Target, a FeS cluster biogenesis domain-containing protein from Bacillaceae: MNIHITEQAASKLADRLEEGKHLKLYYDTEGCGCGVNGIPVLWITDQMSPDDIEIQTNAMPVVVEKSQMVFYADQLTIDASGSNYYRLSSPGEILNGRMNIINHS

Starting binder, a 72-residue minibinder: SPSEEDMRRYRTVKMMVRFLEENPDPENKEYVRYFPILKRMKAFFEEEGRIPPFPYELVAFFERYYRRVLAQ

Computed backbone of the complex, before any changes:
């Protein structure tokens, strides 16, 4: 898995990351029937699980759960999406065009 | 050894993969998107003995696809 972070996204993410925190890409698999389902989100977290691996990128490292890597293509891009959101994409596909970032500590 | 839940998910993904192999539709954008994911989930269990929960949209895709094939 390769993750590229655009310059604009990296700048915004760097402003959010405090010492001792990780940037985590999380695939929310809980379906509640309310329209929130199978959507990647970003977490700012100080918690690591045994299934977490750290992906080195062109900017900051990104933590991903190893079992969730099955949901992504091998090449990913994180871009800025307006002032408050991000965009996660792979070649030929937008996975989430308004990706939230959540403090999950 | 795999949990009861992991075994249940594995039986489900095996059935889904087999159905999609037997009823291919490479013109369908959802098929092209989701079939590779299901194959990777199956392979992950066979290698690691565990499998993540199914994303809601993956289940919804399969249900629509299954119904459409049976209606033909």
């Amino acid at each position: 898995m390769n993750i590229h972070i655009t310059e604009q996204a990296a700048s915004k993410l760097a402003d959010r990351l405090e010492e001792g925190k990780h940037l985590k890409l999380y695939y929310d698999t809980e379906g509640c029937g309310c329209g929130v389902n199978g959507i990647p989100v970003l977490w700012i977290t100080d918690q690591m699980s045994p299934d977490d691996i750290e992906i080195q990128t062109n900017a900051m490292p990104v933590v991903v759960e190893k079992s969730q890597m099955v949901f992504y293509a091998d090449q990913l891009t994180i871009d800025a999406s307006g002032s408050n959101y991000y965009r996660l994409s792979s070649p030929g596909e937008i996975l989430n065009g308004r990706m939230n970032i959540i403090n999950h500590s | 050894s795999p949990s009861e839940e992991d075994m249940r998910r594995y039986r489900t993904v095996k059935m889904m993969v087999r159905f999609l192999e037997e009823n291919p539709d490479p013109e369908n954008k959802e098929y092209v998107r989701y079939f590779p994911i299901l194959k990777r989930m199956k392979a992950f269990f066979e290698e690691e003995g565990r499998i993540p929960p199914f994303p809601y949209e993956l289940v919804a895709f399969f249900e629509r696809y299954y119904r459409r094939v049976l209606a033909q």

The target site centres on a helical patch of K66, S67, V70 and F71, with Y27 and E93 on strands and T29, E30 and D51 in loops. The binder meets it with helix 2, the following loop and the start of helix 3. Every gain or loss of binding described here, like every structure, is computed rather than measured. Each candidate mutates the parent sequence, the best binder so far, and is compared with it.

Problem: What do R50Q and P55Q, both in the binder's loop, do together?

Solution: Predicted binding is reduced. In the parent sequence, R50 forms a salt bridge with target D51, and P55 rests against target Y27 and F71. Glutamine offers neither the charge nor the compact ring. The candidate has no reliable placement, and either loss could be responsible.

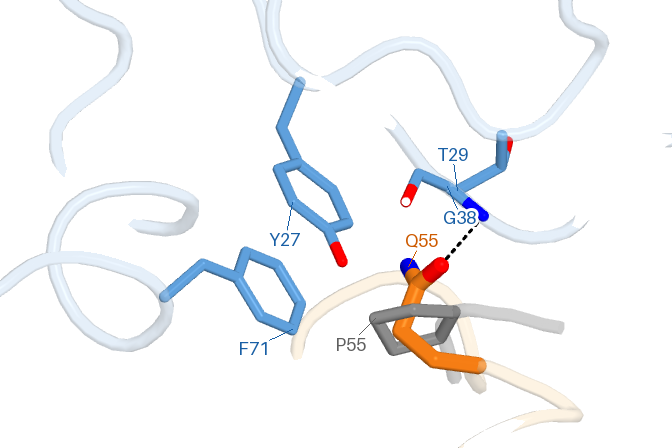
P55Q near target Y27, T29 and F71, with the old side chain gray, the new one orange and target residues blue. Dashes in these pictures mark polar contacts in a single prediction; the text follows the consensus of the predictions, so the two can differ.

Problem: How does R33H in helix 2 fare alongside R50E?

Solution: This candidate is less likely to bind, by the model, and its position is uncertain. The arginines it replaces pair with target E93 and D51, respectively. Glutamate at 50 may repel D51, but the two mutations cannot be judged separately.

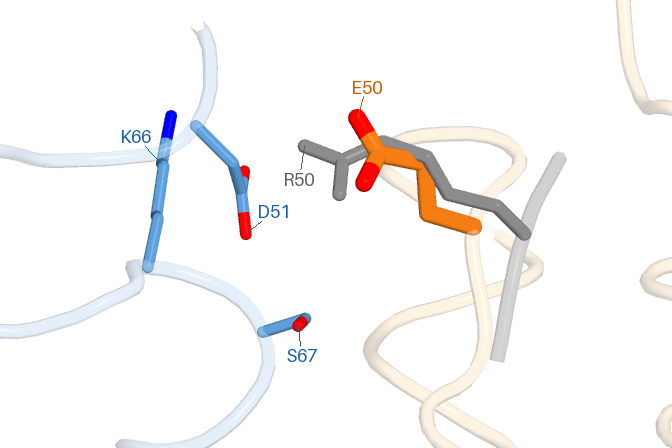
R50E beside target D51, K66 and S67.

Problem: What follows from I37M in helix 2 with E57S in helix 3?

Solution: Predicted affinity is higher, and this becomes the parent sequence. M37 lies against target F71, as isoleucine does. S57 gives up glutamate's hydrogen bond to target Y27 and only grazes Y27 and G38, while binder P55 gains contact with target T29. Flexible methionine may fit better, or the small serine may let the loop settle.

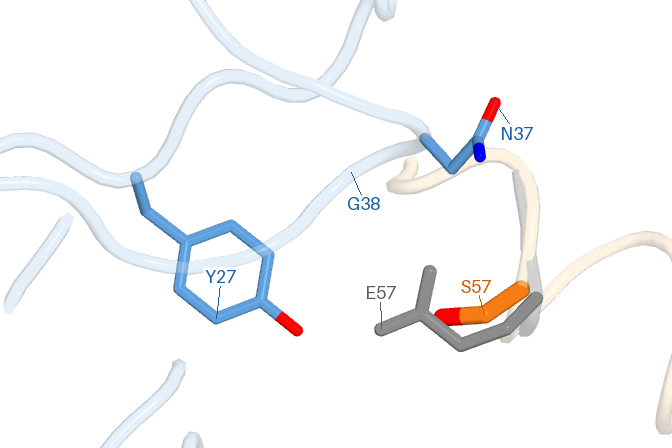
E57S with target Y27, N37 and G38.

Problem: Does M41I, in helix 2, help or hurt?

Solution: It is expected to reduce affinity. M41 touches both V70 and F71 of the target, whereas I41 reaches only V70. The shorter, branched side chain probably cannot span this hydrophobic patch.

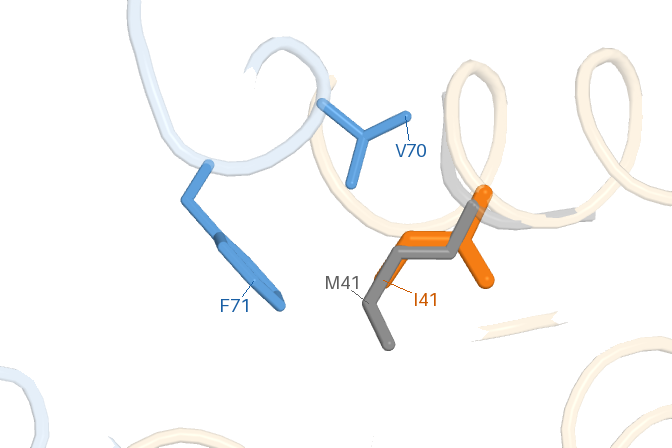
M41I next to target V70 and F71.

Problem: What happens with P55W and Y56Q, where the loop enters helix 3?

Solution: Predicted affinity is lower. W55 trades proline's contacts with target Y27, T29 and F71 for V70. Q56 loses tyrosine's backbone hydrogen bond to target T29 and its contact with target N37. The binder shifts, and although its R33 and F54 find new partners, M41 and P52 leave target F71 and F44 leaves target V70. Tryptophan's bulk may force the move.

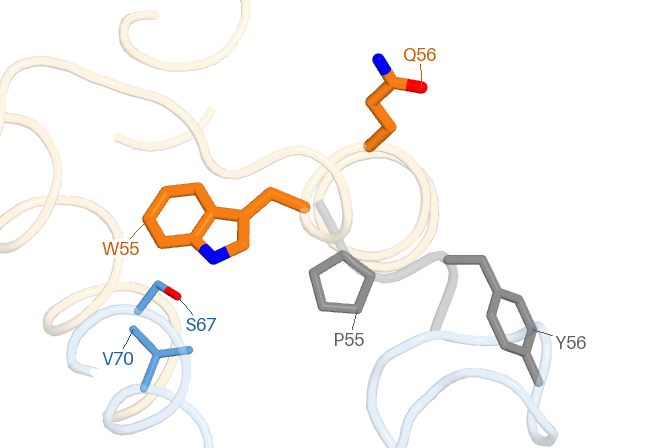
P55W and Y56Q near target S67 and V70, with the old binder superimposed on the new pose.

Problem: What is the effect of R33Q alone?

Solution: Binding is less likely, by the model. R33 lies against target E93 and forms a salt bridge with it, while neutral Q33 scarcely reaches it. A firm contact with this acidic residue appears useful.

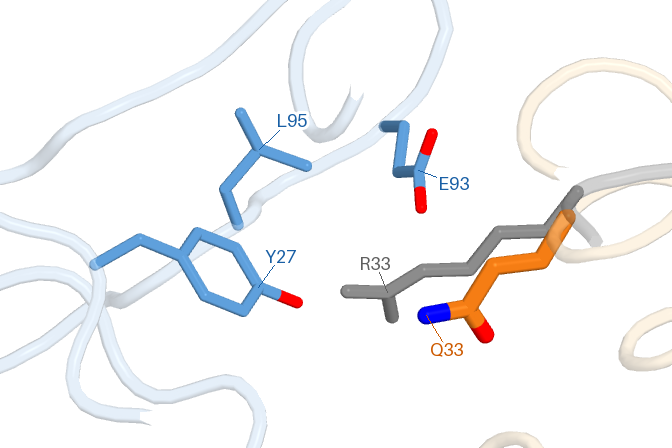
R33Q among target Y27, E93 and L95.

Problem: How does a candidate with R40A in helix 2 and R50Q compare?

Solution: Predicted binding is sharply reduced. R40 normally leans on target V70 and hydrogen bonds to its backbone, a bond alanine's side chain cannot make. The charge facing target D51 goes too, and no dependable complex emerges.

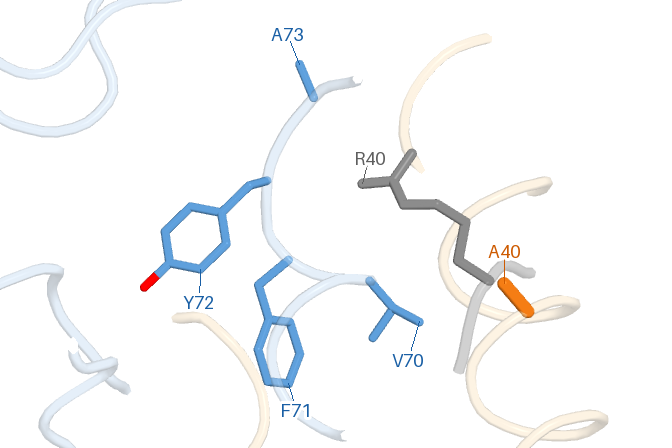
R40A beside target V70, F71, Y72 and A73.

Problem: What about R50Y with P52V, also in the loop?

Solution: Predicted affinity is much lower, with no trustworthy arrangement to inspect. Tyrosine cannot reproduce the salt bridge to target D51, and valine replaces a proline seated on target S67 and F71. Both charge and loop shape may suffer.

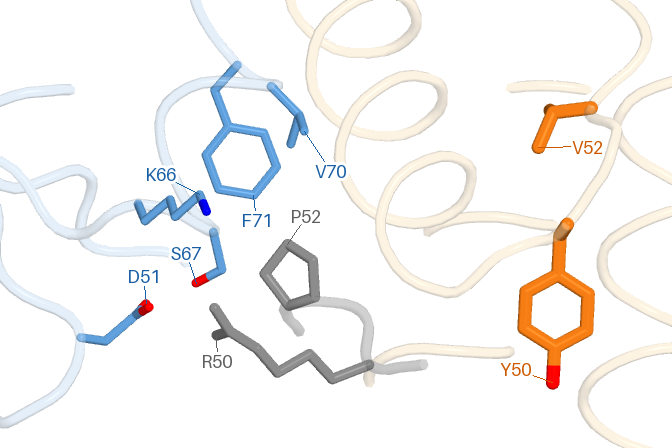
P52V and R50Y overlaid on the earlier pose, near target D51, S67 and F71.

Problem: What does R40Y do by itself?

Solution: It is expected to reduce affinity greatly, and the model cannot place the binder with confidence. A rigid aromatic ring is probably a poor substitute for arginine's long, flexible reach to the backbone of target V70.

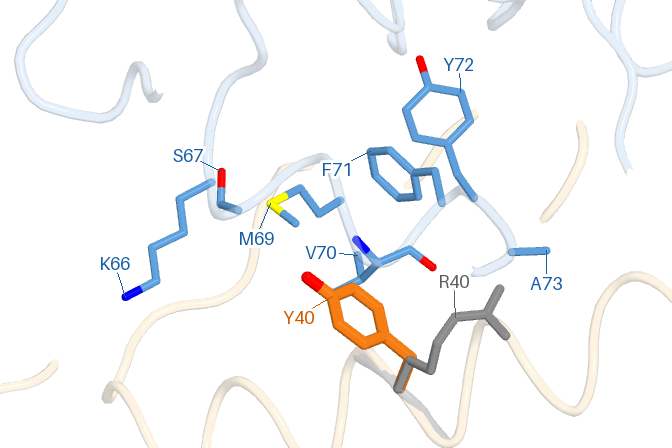
R40Y overlaid on the earlier pose, near target V70, F71 and Y72.

Problem: How do F44L and E48D, late in helix 2, affect binding?

Solution: The candidate is far less likely to bind, by the model. In the parent sequence, F44 covers target K66, S67 and V70, and E48 forms a salt bridge with K66. Both mutations keep the broad chemical class but shorten the side chain, so reach may matter, though the new geometry is unresolved.

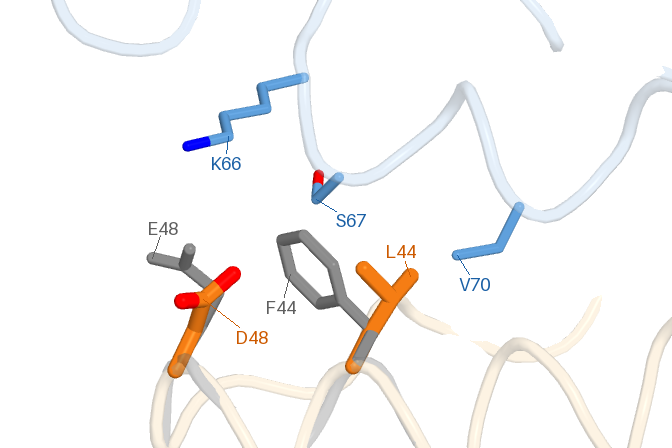
F44L and E48D overlaid on the earlier pose, with target K66, S67 and V70.

Problem: What comes of Y56K, at the start of helix 3?

Solution: Predicted binding is greatly improved, and the mutation joins the parent sequence. K56 keeps the backbone hydrogen bond to target T29 and the contact with target N37. It also lies along target E30 and forms a salt bridge with it, which is the likely source of the gain.

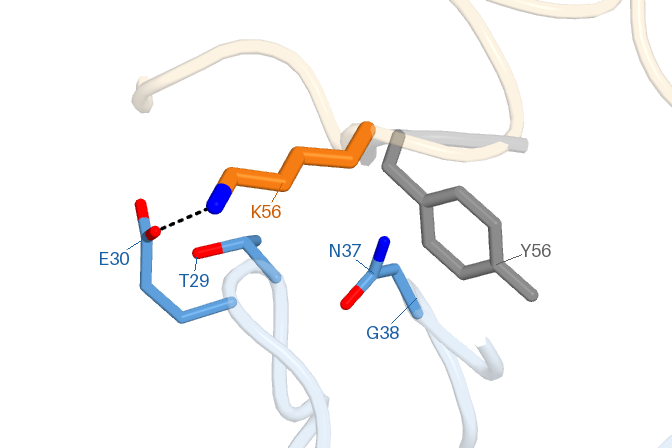
Y56K with target T29, E30 and N37.

Problem: Where does combining M41Y and P52S lead?

Solution: Predicted affinity is far lower, and no clear binding mode appears. M41 and P52 both contact target V70 and F71, with P52 also touching S67. Tyrosine may crowd this patch, while polar serine may cover it poorly and loosen the loop.

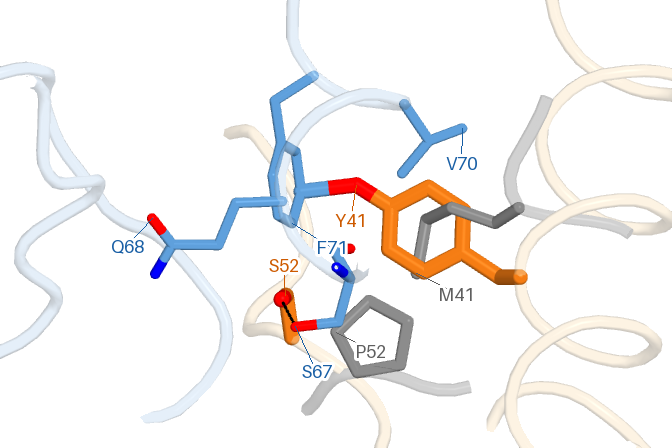
P52S and M41Y near target S67, V70 and F71.

Problem: What results from the loop mutations R50L and P55D?

Solution: Predicted binding falls steeply, leaving no credible pose. Leucine removes the charge that pairs with target D51. Aspartate puts a charge where proline nestles against target Y27, T29 and F71, a largely aromatic surface that probably suits it poorly. The share of each mutation is unknown.

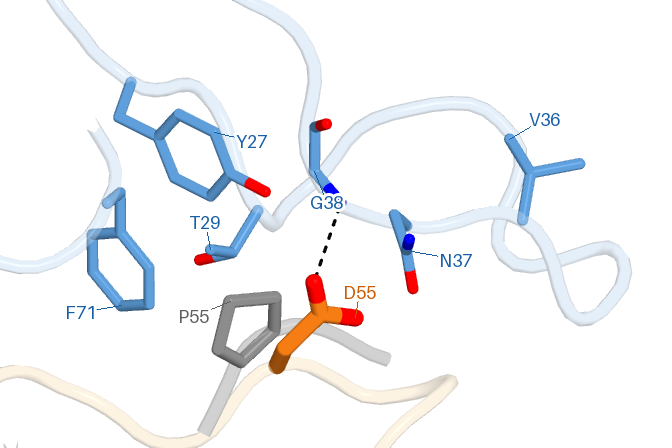
P55D beside target Y27, T29 and F71.

Problem: What does E48R do on its own?

Solution: Binding becomes much less likely, by the model. E48 pairs with target K66, and arginine would bring two positive charges together. Repulsion is a reasonable inference, although the modelled complex is too uncertain to show it.

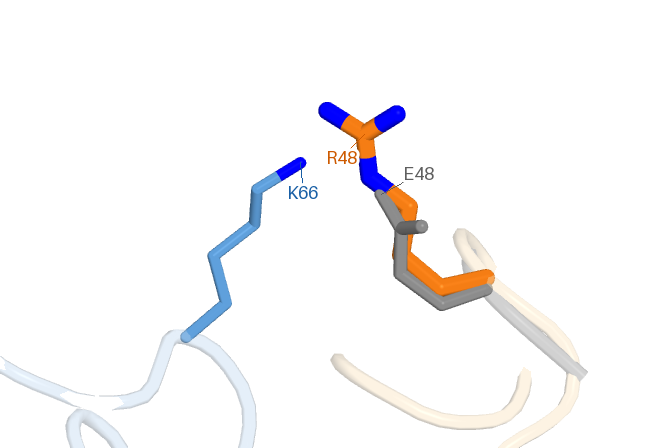
E48R with target K66.

Problem: How does P52V fare as a single mutation?

Solution: Predicted affinity is much lower. V52 still touches target S67 and F71 but lacks proline's contact with V70. That difference hardly explains so large a drop, so proline's ring may also be holding the loop in shape.

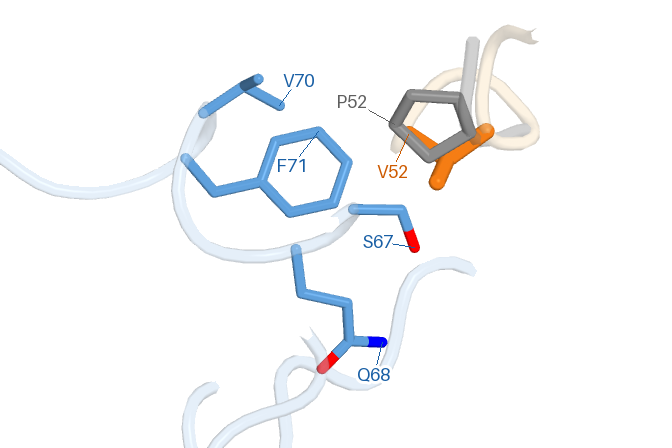
P52V next to target S67, V70 and F71.

Problem: What happens when F44A accompanies E48R?

Solution: The pair is expected to reduce affinity severely, and the binder's placement is unclear. Alanine removes the ring covering target K66, S67 and V70, while arginine removes the acidic partner of K66. Since E48R alone causes a large predicted loss, the cost of F44A cannot be separated out.

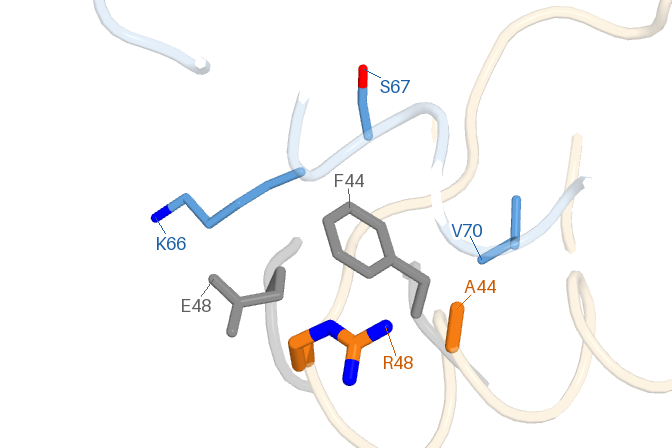
F44A and E48R near target K66, S67 and V70.

Problem: What is the effect of R33H together with the loop mutation F54L?

Solution: Predicted affinity is far higher, and both mutations enter the parent sequence. H33 replaces arginine's salt bridge to target E93 with a hydrogen bond and close packing. L54, like phenylalanine, only brushes target T29. Histidine may fit E93 better, or leucine may help the loop settle, but neither is tested alone. The result suggests that R50E drives the earlier loss with R33H, although the parent sequence differs.

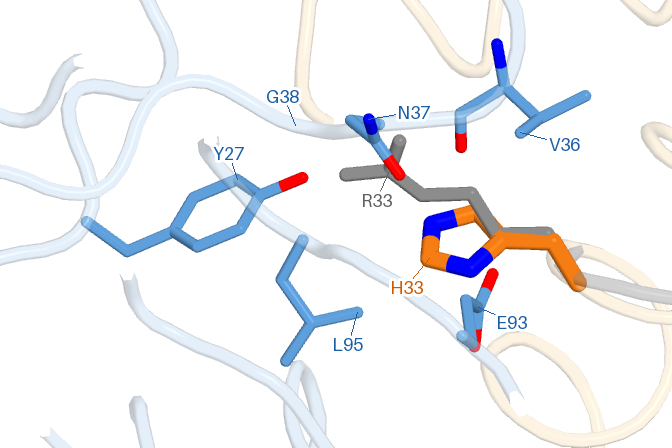
R33H among target Y27, N37, E93 and L95.

The best candidate overall carries R33H, I37M, F54L, Y56K and E57S. Its predicted binding is far better than that of the starting binder, and its interface is modelled with confidence.

Final binder: SPSEEDMRRYRTVKMMVRFLEENPDPENKEYVHYFPMLKRMKAFFEEEGRIPPLPKSLVAFFERYYRRVLAQ

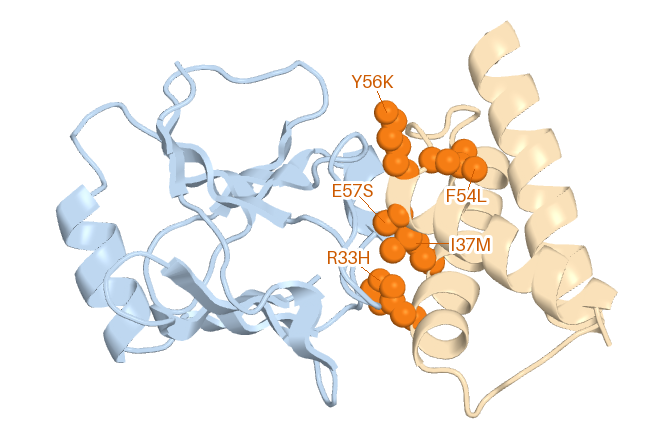
The whole final complex, with the target pale blue, the binder pale orange and side chains that differ from the start as orange spheres.

The predictions favor a binder that covers target V70 and F71 with nonpolar side chains: M37, M41 and F44 from helix 2, and P52 and P55 from the loop. Beside them, they favor a long hydrogen-bond donor, R40, reaching the backbone of target V70 and Y72. Single mutations support R40, M41 and P52 directly, while the evidence for the others comes from paired changes.

Around that core, the model prefers complementary charges, with E48 facing target K66, K56 facing target E30 and, on paired evidence only, R50 facing target D51. Position 33 appears to need firm polar contact with target E93, which histidine or arginine supplies and glutamine does not. The predictions argue against a positive charge at 48, tyrosine at 40, branched isoleucine at 41 and replacing either of those two loop prolines.